# Shaping a nanobody against an NtrC family response regulator

The target comes from a DNA-binding NtrC family response regulator of *Edaphobacter lichenicola*.

Target sequence: MENPFETQPSIFVVDDEEEIAKMFAVVLQMNLFNAVPYFDPLAALEAAKISPPDYLLTDVMMPGLNGVELAMAVRAIAPECKMLIFSGQDSSGTMTKIANEQGYDFTLVLKPIHPTKMVELIRGL

Starting nanobody: QVQLQESGGGLVQTGGSLRLSCKASGRTSSIDIMAWSRQAPGKQREFVASIRISTGTTYYSGSVKGRFTVSRDNAKETVYLQMNDLKPEDSAVYYCAAFEFRGRRGGAEVIYYWGRGTQVTVSS

In silico complex, binder last:
Amino acid sequence: MENPFETQPSIFVVDDEEEIAKMFAVVLQMNLFNAVPYFDPLAALEAAKISPPDYLLTDVMMPGLNGVELAMAVRAIAPECKMLIFSGQDSSGTMTKIANEQGYDFTLVLKPIHPTKMVELIRGL
Amino acid sequence: QVQLQESGGGLVQTGGSLRLSCKASGRTSSIDIMAWSRQAPGKQREFVASIRISTGTTYYSGSVKGRFTVSRDNAKETVYLQMNDLKPEDSAVYYCAAFEFRGRRGGAEVIYYWGRGTQVTVSS
């Protein structure tokens, strides 16, 4: 039997609210994912160029680069990366739907979301 | 550099209570968050609860919210998990974890430590 830590999926958790990104990273780590929190979407993009993650979990509304733009950029360099976009019932959800109409396969996750439900969604992908 | 020791597990009847402890030793001053997870045989490990050491802010999985309480005693460098209204599905090995976040370009490196676990068995 393989050690789960030897095959753990890599996840970037991107949210400019640091406490949120850290909390999701803790929950994911406790569920045996290799989760790394990013508070700046540009830093997450640069990290993905070096070592692409298996999953990108990102909020939409962030300064500089929004989460949909980030997901598009990461998909271009990591075509197998699976994307979960955290959005409210506002323009952030609309941006995700528009991207998906253009052929992206981003999973829209309505906020607020319980982290254990998020883990269930990731495991179902 | 950080060692975690869980204690307080045991056998308890459905509806009963247990209190788990996790004592941290070593270079503990940099720990940001301590957390509990659990793993039943044949199942994936799952998050149970966490506490931010500096503020005492807590977070719970939906399956335990309202029944379990995580707390801290910083003077003893110990975190507790009070488990009430226990059910057979709560039977598992419970693991303590500690997390340090070191700031790095727009994010953080995650450094984590795990305890060896303590068995909780809830009988019908």

The site centers on a helical stretch of the target that presents M23, V26, V27 and M30, with polar K22 and Q29 alongside. The nanobody surrounds target M30 with A35, S37, F47, A97, F99 and W114, while its CDR3 loop makes backbone hydrogen bonds along the target's P37 to D40. Further contacts reach target H114, P115 and R123.

Residues are numbered sequentially along each chain, not by an antibody scheme. All structures here are computed, so every effect on binding is a prediction rather than a measurement.

## Step 1: F101N

F101, in CDR3, rests against target K22, V26 and P37. Due to F101N, the predicted interaction is severely undermined.

The mutant cannot be placed reliably on the target, so there are no new contacts to inspect. The phenyl ring probably bridges the helix and the strand in a way that a small, polar asparagine cannot. The starting design stays.

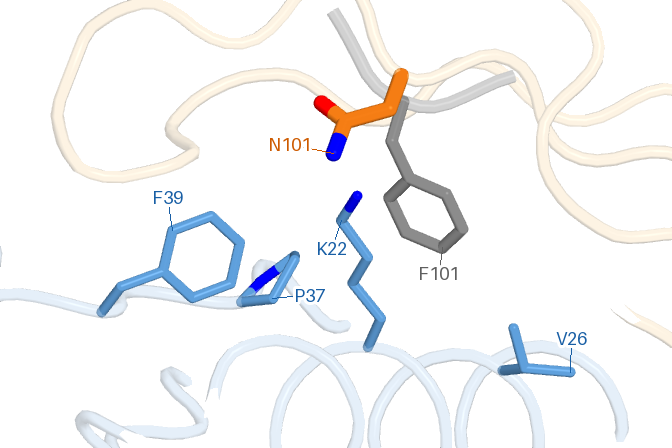
F101N with the old side chain in gray, the new one in orange, and target K22, V26, P37 and F39 in blue. Dashes in these pictures mark polar contacts in a single prediction; the text follows the consensus of the predictions, so the two can differ.

## Step 2: Y59E

Y59, in CDR2, lies against target M23, H114 and P115. Assuming the binder acquires Y59E, the complex is expected to be more stable.

The glutamate only grazes H114 and P115, and binder R45 loses its backbone hydrogen bond to target R123. These contacts do not explain the gain. Y59E is carried forward as the best design so far.

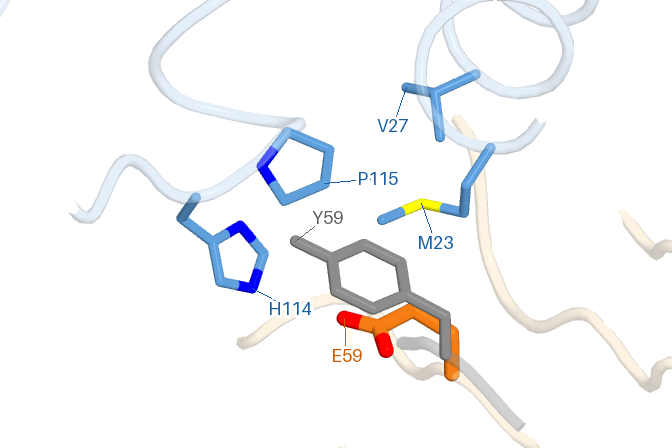
Y59E beside target M23, V27, H114 and P115.

## Step 3: V110I

V110, in CDR3, now touches target Q29 and P37. With V110I, predicted binding stays about where it was.

Isoleucine keeps P37 and trades Q29 for target A25, which may amount to an even exchange. Valine stays.

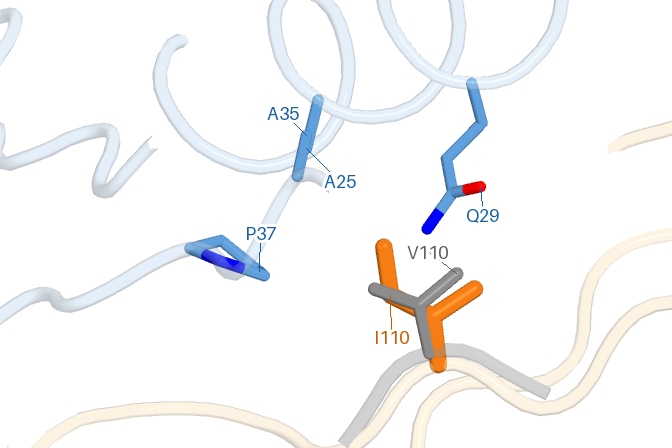
V110I with target A25, Q29, A35 and P37.

## Step 4: A108V

A108, in CDR3, forms a backbone-to-backbone hydrogen bond with target P37 and sits against target F39. Under A108V, modeled binding is far worse.

No dependable bound arrangement emerges. Backbone pairing holds two chains close together, so there is probably too little room for a branched side chain. Alanine stays.

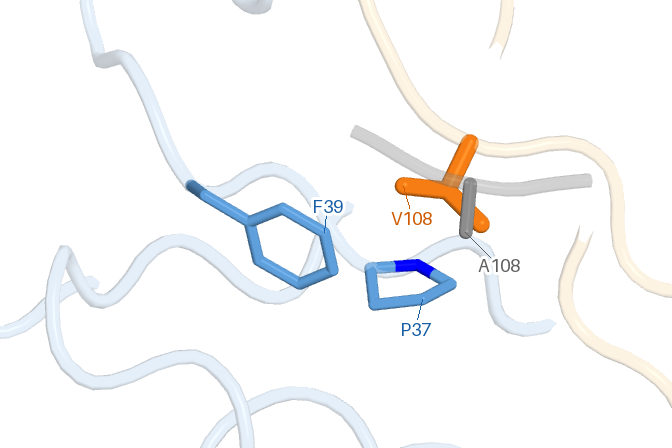
A108V next to target P37 and F39.

## Step 5: G107A

Neighboring G107 only brushes target P37, Y38 and F39. In the prediction, the G107A mutant looks like an improvement.

The alanine settles against Y38. Its methyl group likely adds a little hydrophobic contact, and replacing a flexible glycine may also steady the loop. The best design so far becomes Y59E/G107A.

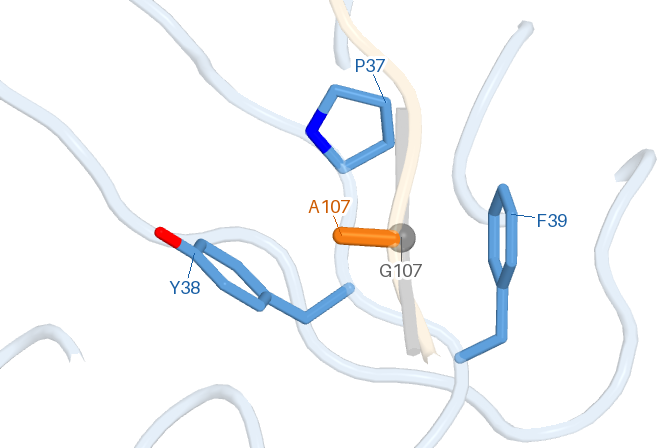
G107A alongside target P37, Y38 and F39.

## Step 6: A108K

Binder A108 still pairs with the backbone of target P37 and touches F39. Due to A108K, the computed interaction is greatly weakened.

As with valine, the nanobody has no convincing placement. Lysine is long and charged while valine is compact and hydrophobic, so the likeliest shared problem is that both are bigger than alanine. The mutation is dropped.

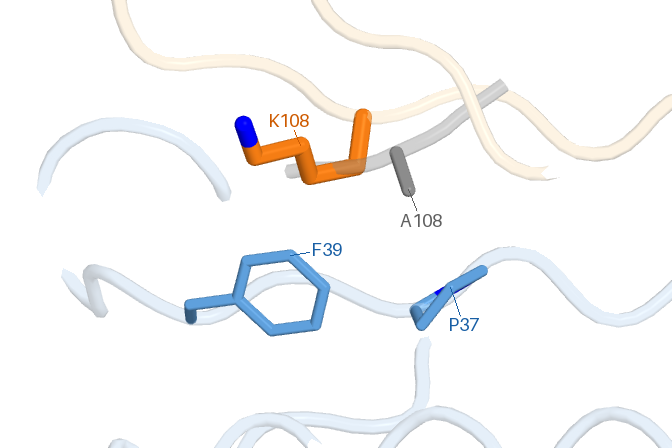
A108K next to target P37 and F39.

## Step 7: F99N

F99, in CDR3, covers V26, Q29 and M30 on the target helix. If the binder takes on F99N, the complex is predicted to be much less stable.

Asparagine reaches only V26, and binder F101 loses its hold on target V26 and P37. Binder I33 gains a contact with target M23, and binder R52 a hydrogen bond to the backbone of target E19, but these do not compensate. The ring seems both to cover the helix and to support F101, and it stays.

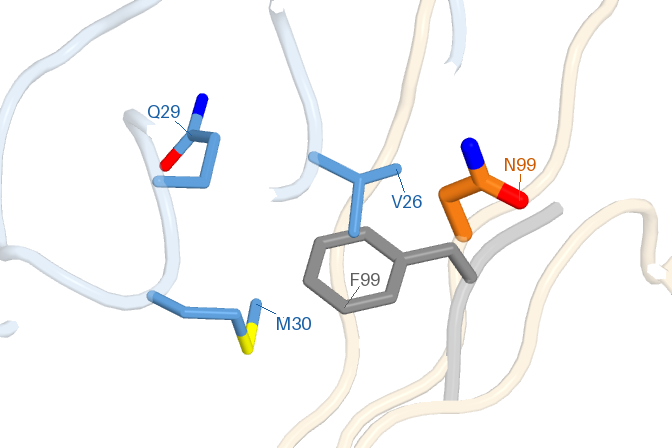
F99N facing target V26, Q29 and M30.

## Step 8: Y112N

Y112, late in CDR3, leans on target Q29. With Y112N, predicted binding goes up.

Asparagine makes a hydrogen bond to Q29, and a small polar partner may suit that glutamine better than an aromatic ring does. The gain comes even though binder S37 loses contact with target M30, and binder F101 with target P37. The best design so far is Y59E/G107A/Y112N.

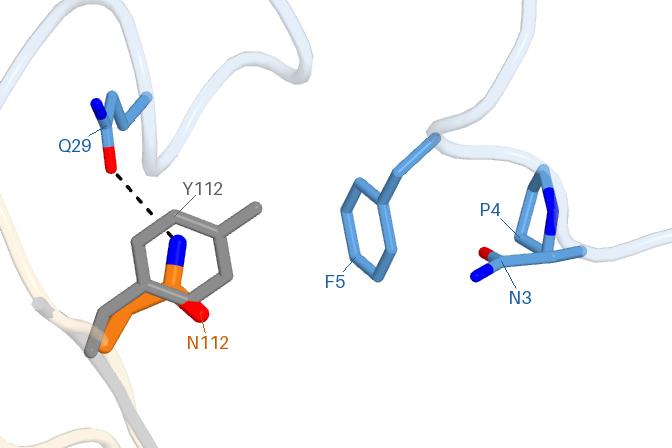
Y112N with target N3, P4, F5 and Q29.

## Step 9: I33S

I33, in CDR1, presses against target V26. Under I33S, modeled binding is better.

Serine hardly reaches V26, but binder S37 returns to target M30. At target R123, binder Q44 gains contact and binder R45 recovers its backbone hydrogen bond. A smaller residue here may let the framework seat more closely. I33S joins the best design so far.

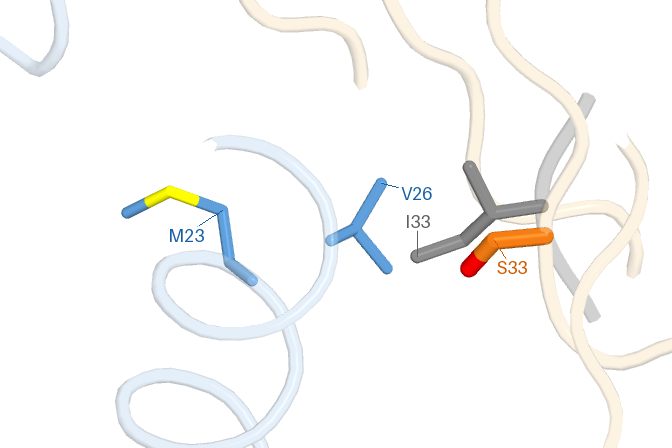
I33S near target M23 and V26.

## Step 10: V110I

In the current design, binder V110 contacts just target P37. This time, the V110I mutant looks like a step backward in the prediction.

Isoleucine touches target Q29 and gives up P37, which it kept in step 3. The intervening mutations may have left less room for its extra carbon, so a substitution tolerated in one background can be costly in another. Valine stays.

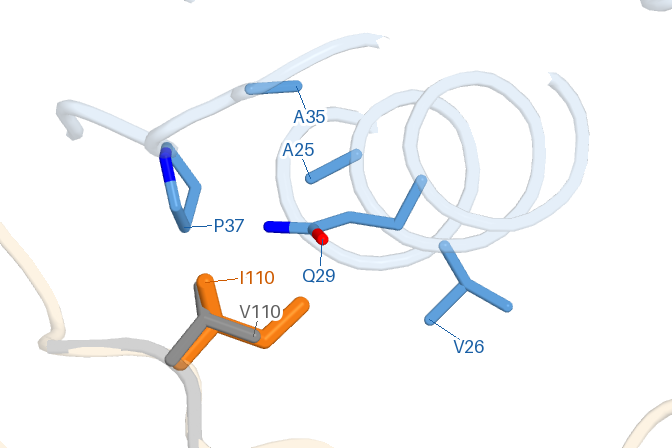
V110I among target A25, V26, Q29, A35 and P37.

## Step 11: F101Y

Binder F101 spans target K22, V26 and P37 in the best design so far. Due to F101Y, the predicted interaction is badly undermined.

Tyrosine keeps K22 and V26 and adds a hydrogen bond to the K22 backbone, but loses P37. Elsewhere, binder E59 parts from target M23, binder W114 parts from target L32, and binder G62 loses its backbone hydrogen bond to target T116. Accommodating the hydroxyl may shift the whole nanobody. The mutation is dropped.

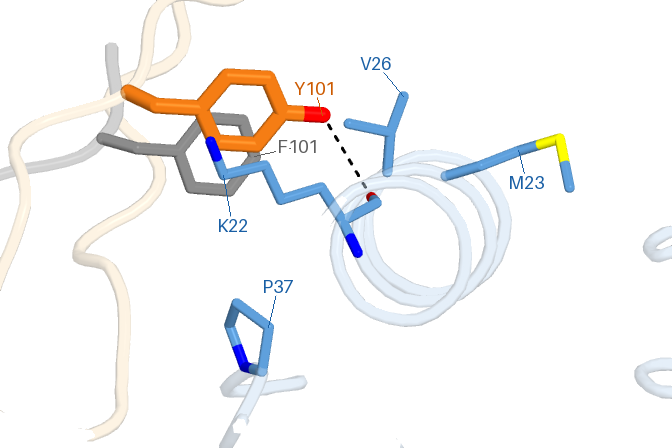
F101Y with target K22, M23, V26 and P37.

## Step 12: V110F

Binder V110 still rests on target P37. Assuming the binder acquires V110F, the complex is expected to be far less stable.

The ring reaches target A25, V26 and P37, and binder D32 gains a salt bridge with target K22. However, binder F101 trades target V26 for F39, binder A107 leaves target Y38, and binder G106 loses its backbone hydrogen bond with target D40. The added bulk appears to push CDR3 out of position, so valine stays.

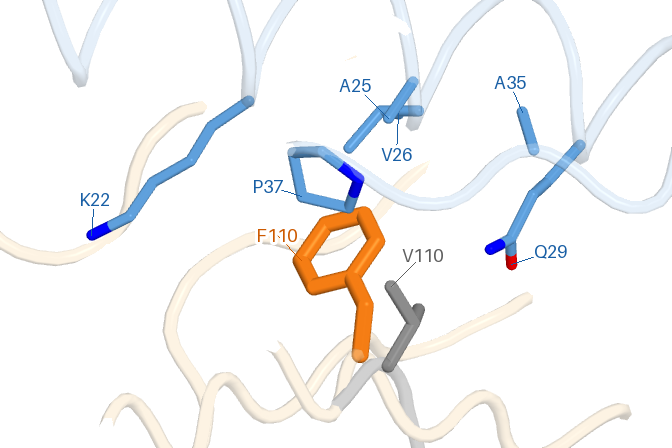
V110F among target K22, A25, V26, Q29, A35 and P37.

## Step 13: F101W

Binder F101 again starts out against target K22, V26 and P37. With F101W, computed binding falls sharply.

Tryptophan holds K22 and P37 but misses V26. Binder V110 also comes off P37, and binder G62 loses its hydrogen bond to target T116. With asparagine, tyrosine and tryptophan all faring much worse, this spot seems to need both the size and the nonpolar character of phenylalanine. F101 stays.

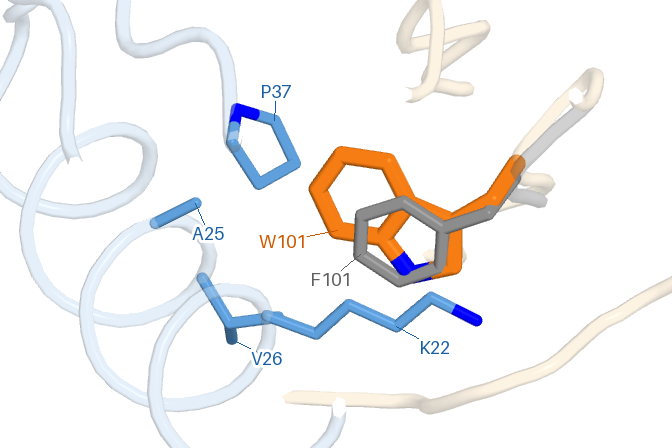
F101W with target K22, A25, V26 and P37.

## Step 14: S33N

Binder S33 makes only glancing contact with target V26. Under S33N, predicted binding is worse.

Asparagine lies against V26, as isoleucine did. Both fare worse than serine despite their different polarity, which suggests that small size is what matters here. Serine stays.

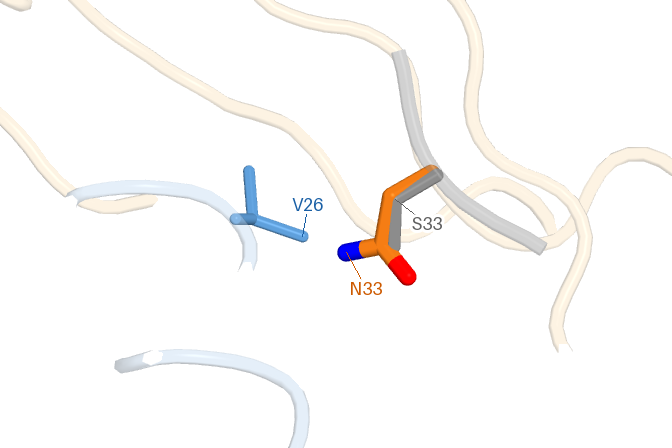
S33N beside target V26.

## Step 15: A97G

A97, at the base of CDR3, touches target M30. Honestly, the A97G mutant looks like a wash in the prediction.

Glycine scarcely reaches M30, but the other binder residues around that methionine probably cover it well enough. Alanine stays.

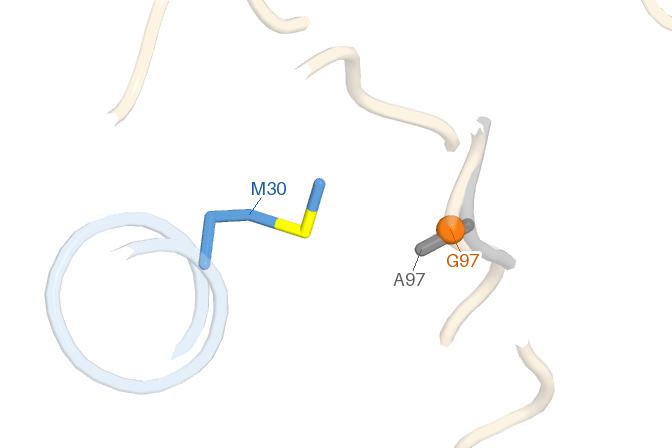
A97G beside target M30.

## The resulting design

The best design overall is I33S/Y59E/G107A/Y112N. It is predicted to bind far better than the starting nanobody, and its interface is modeled with confidence.

Final sequence: QVQLQESGGGLVQTGGSLRLSCKASGRTSSIDSMAWSRQAPGKQREFVASIRISTGTTEYSGSVKGRFTVSRDNAKETVYLQMNDLKPEDSAVYYCAAFEFRGRRGAAEVINYWGRGTQVTVSS

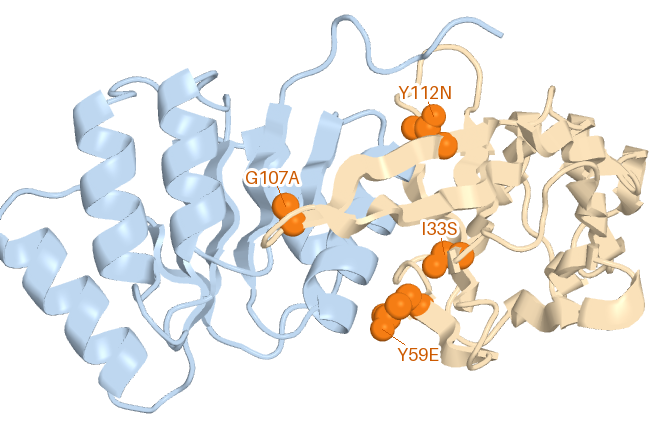
The whole final complex, with the target in pale blue, the binder in pale orange, and the side chains that differ from the start as orange spheres.

## What this target wants

The predictions favor phenylalanine at binder positions 99 and 101, covering the helix around target V26 and linking it to target P37. Binder A35, S37, F47 and W114 help enclose target M30, although their individual importance is untested. Nearby, binder position 97 accepts alanine or glycine.

Along target P37 to D40, the predictions favor a close-fitting CDR3, with backbone hydrogen bonds from binder G106 and A108, alanine at 107 against target Y38, and valine at 110. Elsewhere on the binder they favor polar residues: a small serine at 33, an asparagine at 112 that hydrogen bonds to target Q29, and a glutamate at 59, which ends up against target M23 but whose advantage remains unexplained.

They disfavor asparagine in place of either phenylalanine, a larger aromatic at binder position 101, and extra bulk at 33, 108 or 110. On this surface, a new local contact seems worth little if it disturbs the fit of the rest of the nanobody.